The target is a protein of the nuclear transport factor 2 family from the bacterium Promicromonospora. The site combines a helical surface with the neighbouring strands and loops, and the binder is a nanobody, numbered here sequentially rather than by an antibody scheme. All structures and outcomes below are predictions from a structural model, plausible but untested by experiment.

Target sequence: MTTQDMTPQSSTTDNTSIISAAFTALTETGDVDAVARVLTEDFAHHRPDGTSRTKAEWLAAVRGSLEHIDGMEVTVLHLLADGDQVMLHSRRRLPTGPEITVVDIMRFEDGLIAEAWELIEPTKEADAHLTWWA

Starting nanobody: QVKLQESGGGLVQPGESLTLSCAVSVRISELLFMGWYRQAPGKQREMVASISLKGFRMYLDSVKGRFTVSRDNTKNTVKLQMNSLKPEDTAIYYCNAVADEDDKFPAYWGQGTQVTVSS

Modelled complex:
Amino acid sequence: MTTQDMTPQSSTTDNTSIISAAFTALTETGDVDAVARVLTEDFAHHRPDGTSRTKAEWLAAVRGSLEHIDGMEVTVLHLLADGDQVMLHSRRRLPTGPEITVVDIMRFEDGLIAEAWELIEPTKEADAHLTWWA
Amino acid sequence: QVKLQESGGGLVQPGESLTLSCAVSVRISELLFMGWYRQAPGKQREMVASISLKGFRMYLDSVKGRFTVSRDNTKNTVKLQMNSLKPEDTAIYYCNAVADEDDKFPAYWGQGTQVTVSS
Repeated sequence: MTTQDMTPQSSTTDNTSIISAAFTALTETGDVDAVARVLTEDFAHHRPDGTSRTKAEWLAAVRGSLEHIDGMEVTVLHLLADGDQVMLHSRRRLPTGPEITVVDIMRFEDGLIAEAWELIEPTKEADAHLTWWA
Repeated sequence: QVKLQESGGGLVQPGESLTLSCAVSVRISELLFMGWYRQAPGKQREMVASISLKGFRMYLDSVKGRFTVSRDNTKNTVKLQMNSLKPEDTAIYYCNAVADEDDKFPAYWGQGTQVTVSS
């Protein structure tokens, strides 16, 4: 049996482990090529401002960020899957920089990431947002 | 194609330690990722700890500082050292790996091993 099991349940759980592997490879060695291989050719990254990046544009941005994320520590708060989507909720800390809380939502097609949405909140700046609810 | 076999589960008291082990049927240097997930009754499977090919480790916030993931390339095993165990750590623990097979990234899972911490 050489073919992948195609059931939805097996696919959603597999997707969380694929995300963990890609994220670990990037943060450990800056291995952008490993990340590129888990993306579809028509991958799109959607920013909070409503703009989007193609696969090539996003990988170029990631490659340009490697110096800045060197030594980044990551703590997983939640890693959840539902259908073909995975949500990673993490706290990321740079050695000398700010701590941020990030939510990444990724949609999968056939074991590869086809779309991603990213929300980032600098933990230091969160108090400014909290006054909205007062 | 990749077979994973967990061992080391059992029943323990709060504050005690366990070591889980995962035997792997291929060289672990051929895997992009190895990790441990757990699933408690009525809950979704959650990531617990992961270790990359070069030894970078990630942990779930609730186990950080208590659990340590490691691997032994010579014995082809991945281990999870679980210290200061709490009742909320009770779950079936699954070994997980992701391979790189001709531009496909299949995930593989073991059968699971039960860890029970008395309440």

At the outset, the nanobody's CDR2 loop lies against target Phe23, Thr24 and Glu28, while CDR3 reaches target Ser17, Ala21 and Arg37. Framework residues meet both the start of that first helix and the target strand around Val76.

The first design changes phenylalanine 105 to leucine in CDR3 and is predicted to be neutral. The ring lies against target Arg37 and Val38, whereas leucine meets Ile18 and Val38. One hydrophobic contact apparently substitutes for another, and the starting sequence stays.

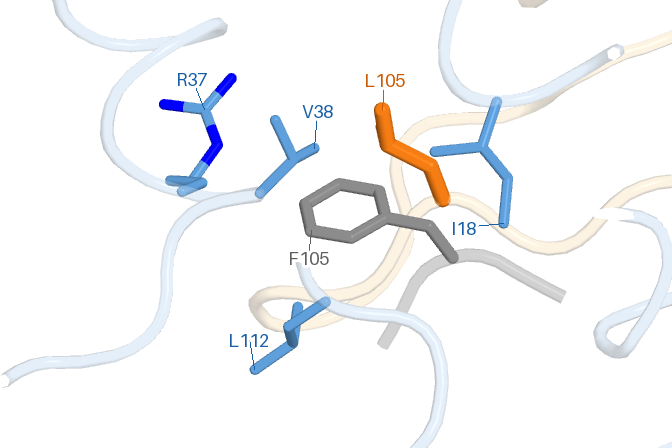
Phenylalanine 105 to leucine near target Ile18, Arg37 and Val38, with the old side chain gray, the new one orange and target residues blue. The close-ups each come from a single predicted structure, whose polar contacts are dashed; the text follows the consensus of the predictions, so the two can differ.

Replacing proline 106 with arginine, also in CDR3, is expected to enhance affinity greatly. Neither residue keeps hold of the target, but contacts appear elsewhere: binder Phe33 reaches target Thr24, binder Phe105 reaches target Ile18, and binder Asp61 forms a salt bridge with target Arg91. Proline restricts the backbone, so its removal may let the loop settle differently. This becomes the best design so far.

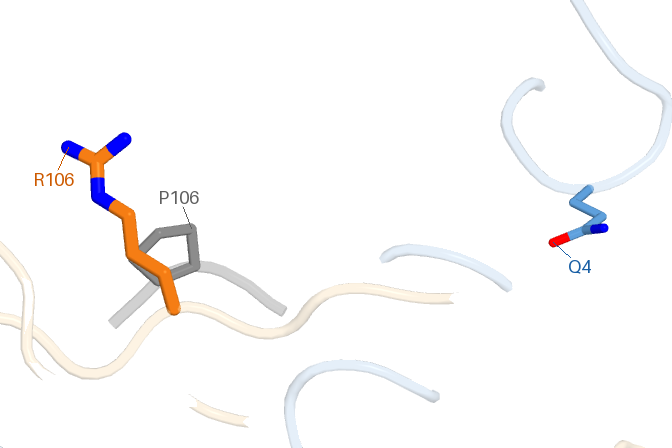
Proline 106 to arginine, shown with target Gln4.

With phenylalanine 33 to isoleucine in CDR1 and phenylalanine 105 to leucine together, predicted affinity hardly moves. Isoleucine covers the same target residues as the ring, Ser20, Ala21 and Thr24. Leucine retains target Ile18 and Val38 but gives up Ala21, Ala22 and Ala34, and binder Tyr37 loses its hydrogen bond to target Thr16. These losses seem tolerable, but neither replacement is kept.

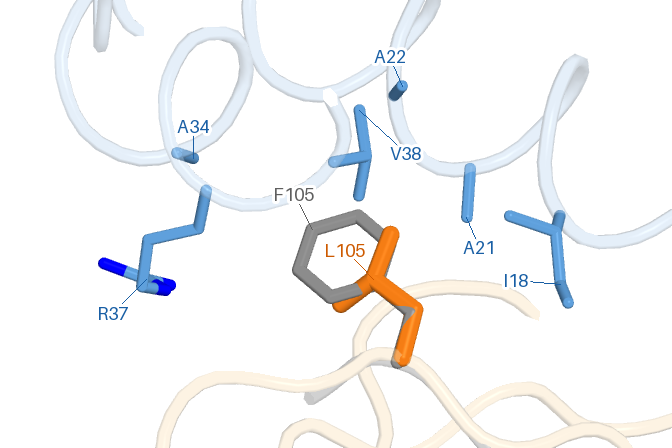
Phenylalanine 105 to leucine, with target Ile18, Ala21, Ala22, Ala34 and Val38.

A design with phenylalanine 105 to valine is predicted to bind much worse. Like leucine, valine keeps only Ile18 and Val38 of the target's hydrophobic patch, so the partners alone do not explain the difference. Being shorter and branched close to the backbone, it probably fills the space less well. Phenylalanine stays.

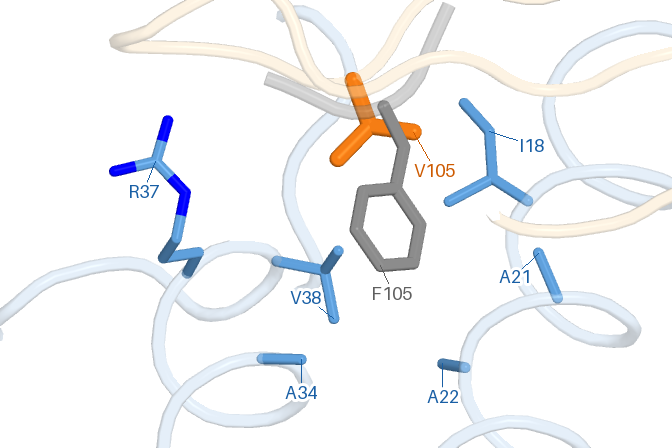
Phenylalanine 105 to valine, with target Ile18, Ala21, Ala22, Ala34 and Val38.

Predicted affinity falls when CDR2 takes serine 52 to glutamate. Serine forms a hydrogen bond with target Glu28, while glutamate lies against Thr24 instead. Binder Lys54 also loses its backbone hydrogen bond and packing with Glu28, and binder Met47 leaves target Leu79. A larger side chain, bringing negative charge near Glu28, plausibly displaces the loop, and the replacement is dropped.

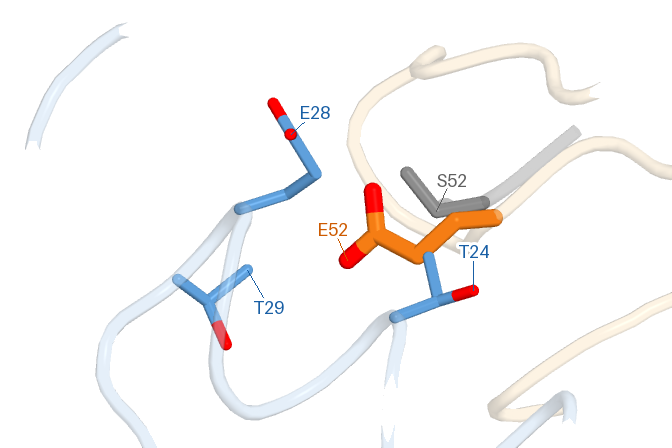
Serine 52 to glutamate, with target Thr24, Glu28 and Thr29.

Combining phenylalanine 56 to leucine in CDR2 with alanine 107 to glycine in CDR3 is expected to reduce affinity sharply. The ring spans target Thr24, Glu28 and Val74, of which leucine retains only Glu28. Alanine rests against target Asp14, whereas glycine merely grazes Asp14 and Ser17. Both replacements remove packing surface, so either could be responsible, and neither is carried forward.

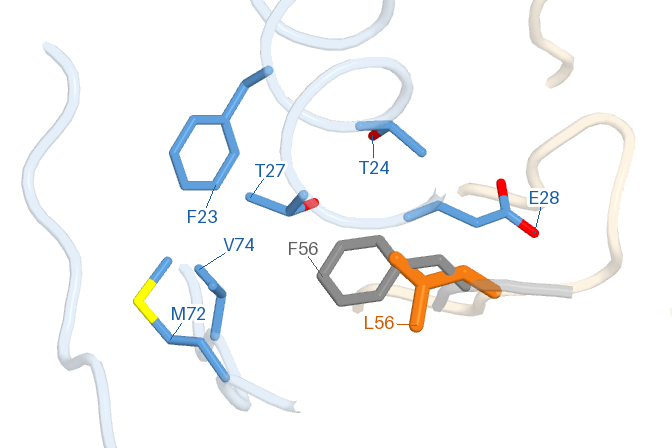
Phenylalanine 56 to leucine, with target Thr24, Glu28 and Val74.

The pair leucine 32 to isoleucine in CDR1 and lysine 104 to arginine in CDR3 is predicted to be beneficial. Neither original residue has a lasting contact with the target. Isoleucine now brushes target Ala21, and arginine brushes target Asp110 and Leu112. Such faint contacts do not explain the gain or show which replacement supplies it. Both enter the best design so far.

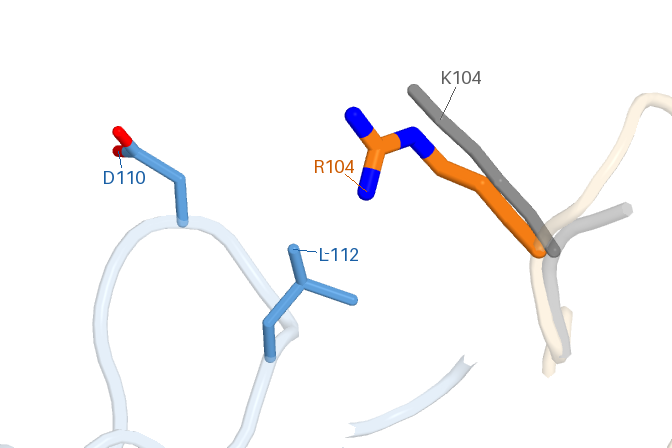
Lysine 104 to arginine, with target Asp110 and Leu112.

Changing asparagine 96 to tyrosine and arginine 104 to valine, both in CDR3, is predicted to be strongly deleterious. Asparagine's hydrogen bond to target Ser17 gives way to simple packing, and valine loses arginine's light contacts. Binder Tyr37 no longer rests on Ser17, binder Phe56 leaves target Val74, and binder Gln44 loses a hydrogen bond to the backbone of target Ala81. The bulky tyrosine may push the surfaces apart, though it is not tested alone. The pair is discarded.

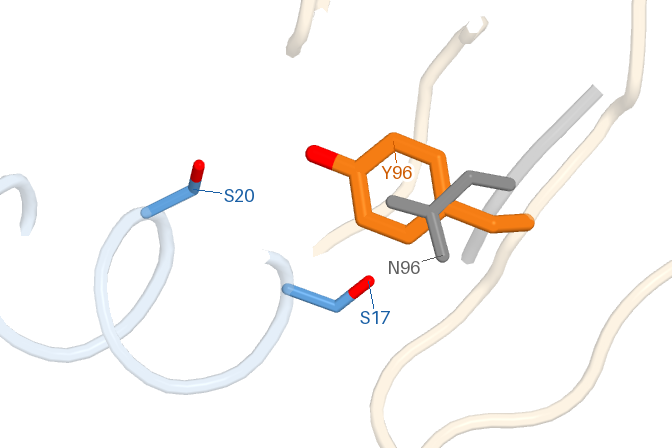
Asparagine 96 to tyrosine, with target Ser17 and Ser20.

With serine 52 to glycine, predicted affinity rises substantially. The serine's hydrogen bond to target Glu28 disappears, and glycine only skims Thr24 and Glu28. However, the backbone of binder Leu53 now bonds to Glu28, and binder Phe56 gains contact with target Thr27. Removing the side chain seems to give CDR2 the room or flexibility to fit more closely, which can be worth more than a side-chain hydrogen bond. This is now the best design so far.

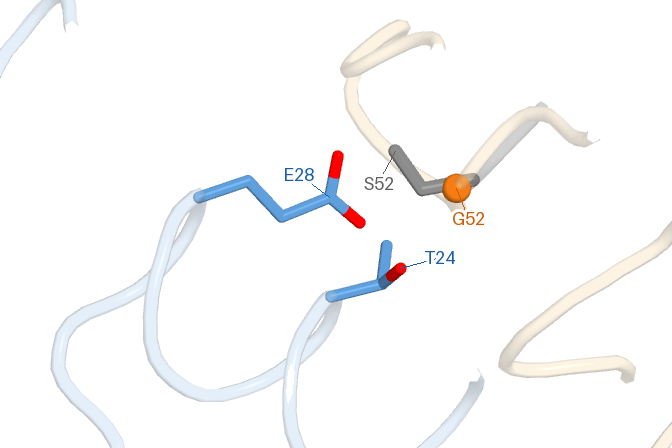
Serine 52 to glycine, with target Thr24 and Glu28.

Exchanging phenylalanine 33 for leucine is expected to leave affinity about the same. Leucine covers target Ser20, Ala21 and Thr24 as the ring does, and binder Ile32 settles against Ala21. This stretch of helix does not appear to need an aromatic partner, although phenylalanine is retained.

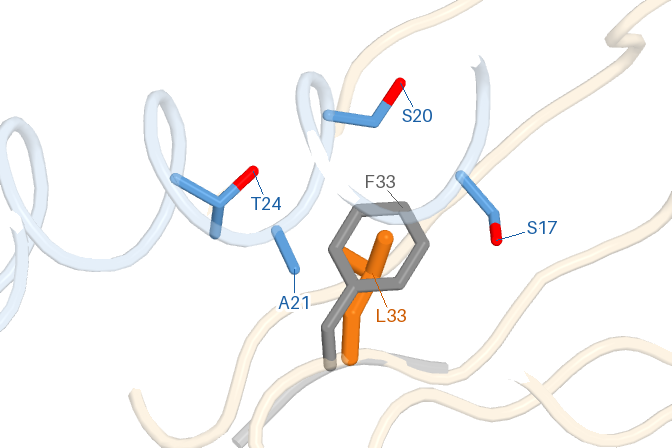
Phenylalanine 33 to leucine, with target Ser20, Ala21 and Thr24.

The reversion of arginine 104 to lysine is predicted to be neutral. In the best design so far, arginine donates a hydrogen bond to the backbone of target Asp110, a residue that lysine scarcely reaches. The bond evidently adds little, and the replacement is not adopted.

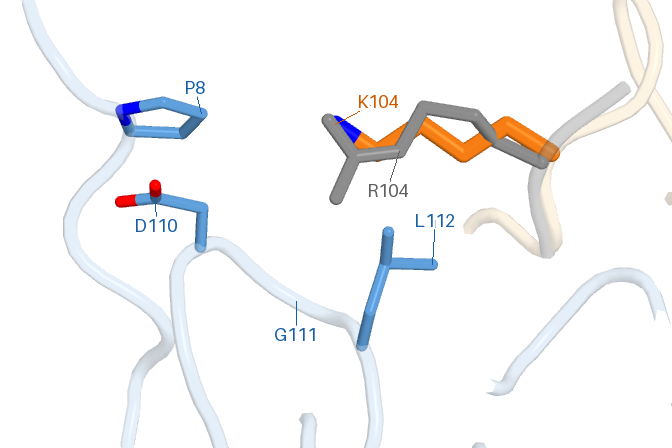
Arginine 104 to lysine, with target Asp110, Gly111 and Leu112.

A design with arginine 104 to alanine is predicted to bind about as well as the best design so far. Alanine loses the bond to target Asp110 and makes no lasting contact of its own. Neither length nor positive charge seems necessary here, but with no gain, arginine stays.

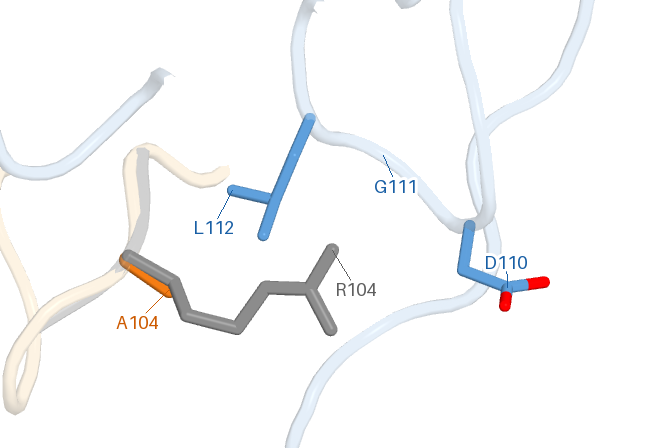
Arginine 104 to alanine, with target Asp110, Gly111 and Leu112.

Predicted affinity holds steady with phenylalanine 33 to asparagine. The amide forms a hydrogen bond with target Ser20 and still lies against Ala21 and Thr24, while binder Tyr37 loses its bond to target Thr16. A surface with small hydroxyl-bearing residues can apparently accept a polar partner as well as a hydrophobic one. The best design so far is unchanged.

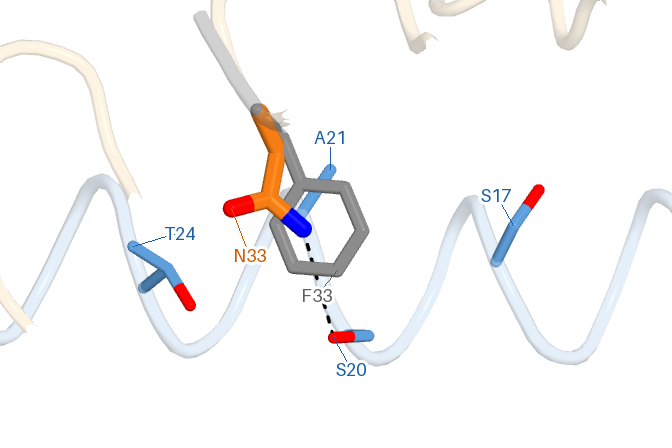
Phenylalanine 33 to asparagine, with target Ser20, Ala21 and Thr24.

Replacing isoleucine 32 with arginine is expected to have little effect on affinity. Isoleucine lightly touches target Ala21 and Glu28. Arginine lies against target Ala25 and forms a salt bridge with target Asp31, but also approaches the positive charge of target Arg37. Attraction and repulsion may cancel, and isoleucine is kept.

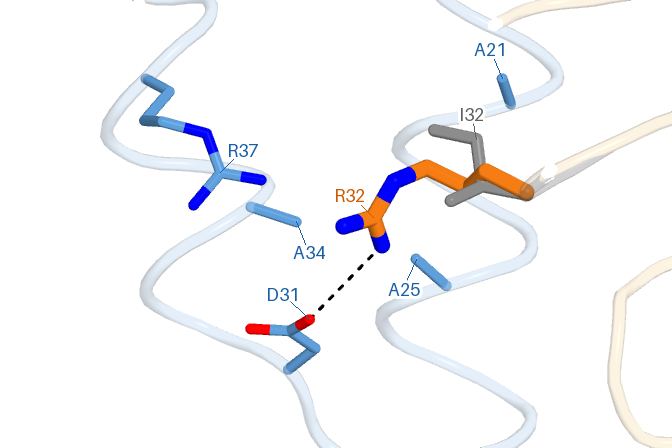
Isoleucine 32 to arginine, with target Ala25, Asp31 and Arg37.

The charge reversal arginine 104 to glutamate is predicted to be neutral and is not kept. Glutamate gives up the bond to target Asp110 and makes only a glancing contact with target Arg37. This tolerance suggests that tyrosine 96 caused the earlier loss seen alongside valine 104, although valine itself is never tried separately.

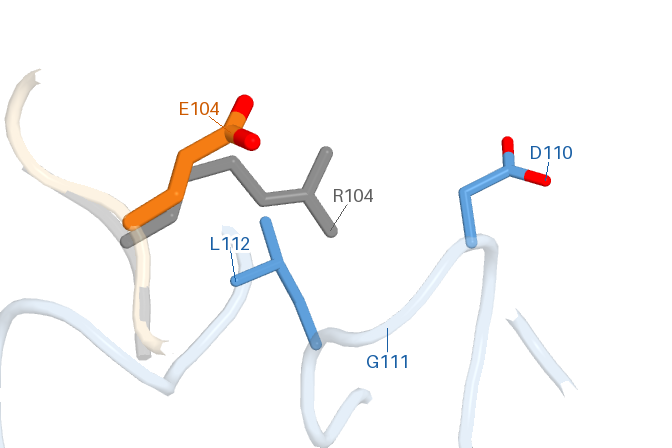
Arginine 104 to glutamate, with target Asp110, Gly111 and Leu112.

A design carrying phenylalanine 56 to arginine and methionine 58 to histidine in CDR2 is predicted to bind worse. Arginine keeps target Thr24 and Glu28 and bonds to the backbones of Thr27 and Met72, but loses the ring's contacts with Phe23 and Val74. Histidine meets target Thr24 and Val74, giving up methionine's contacts with Phe23 and Val76, and binder Lys64 stops packing against target Thr75. The new hydrogen bonds seem not to repay the lost hydrophobic cover. The loss cannot be assigned to either replacement, and both are dropped.

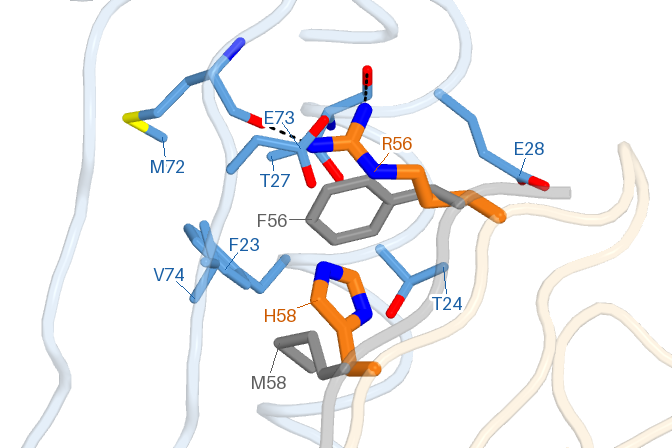
Phenylalanine 56 to arginine and methionine 58 to histidine, with target Phe23, Thr24, Thr27, Met72 and Val74.

Predicted affinity falls steeply with glycine 52 to asparagine. Like glycine, asparagine only skims target Thr24 and Glu28, but binder Leu53 and Lys54 lose their backbone hydrogen bonds to Glu28, and binder Phe33 leaves Thr24. New contacts from binder Met58 to Thr24 and binder Phe105 to target Ala34 do not compensate. As with glutamate, a larger residue appears to disturb the loop, so glycine stays.

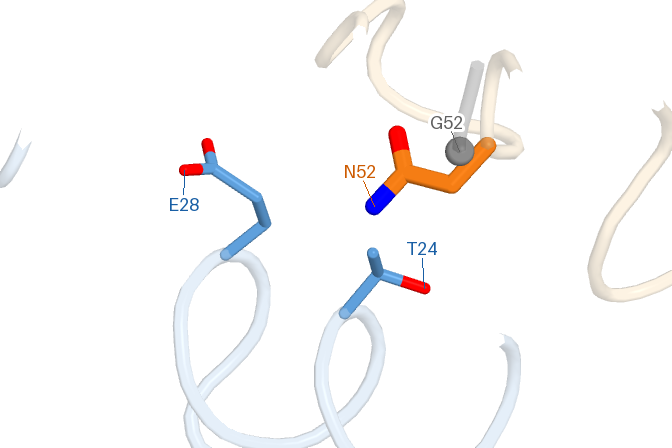
Glycine 52 to asparagine, with target Thr24 and Glu28.

The best design overall carries leucine 32 to isoleucine, serine 52 to glycine, lysine 104 to arginine and proline 106 to arginine. It is predicted to bind much better than the starting nanobody, and its interface is modelled with confidence.

Final nanobody: QVKLQESGGGLVQPGESLTLSCAVSVRISELIFMGWYRQAPGKQREMVASIGLKGFRMYLDSVKGRFTVSRDNTKNTVKLQMNSLKPEDTAIYYCNAVADEDDRFRAYWGQGTQVTVSS

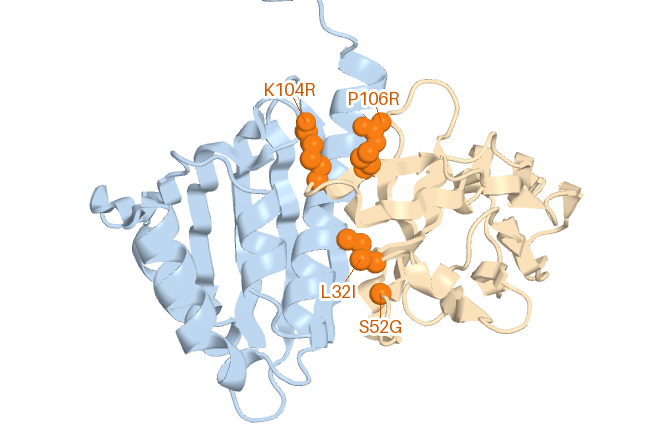
The final complex, with the target pale blue, the binder pale orange and side chains that differ from the start as orange spheres.

Against this target, the predictions favor a CDR2 whose backbone, from binder Leu53 to Phe56, bonds to target Glu28, with glycine at binder position 52. They favor a large hydrophobic side chain, phenylalanine or leucine, at binder position 105 against target Ile18 and Val38, and arginine over proline at 106. Paired replacements also suggest keeping binder Phe56 and Met58 over target Phe23 and Val74, binder Asn96 bonded to target Ser17, and binder Ala107 against target Asp14.

Other modelled contacts are never tested by replacement: binder Asp100 and Asp103 pair with target Arg37, binder Tyr59 and Asp61 bond to the backbone of target Val76, and binder Tyr37 and Trp109 hold the start of the helix. Binder positions 32, 33 and 104 accept varied chemistry with little predicted change. The choices to avoid are larger side chains at 52, valine at 105 and, less certainly, a bulky ring at 96 or reduced hydrophobic cover at 56 and 58.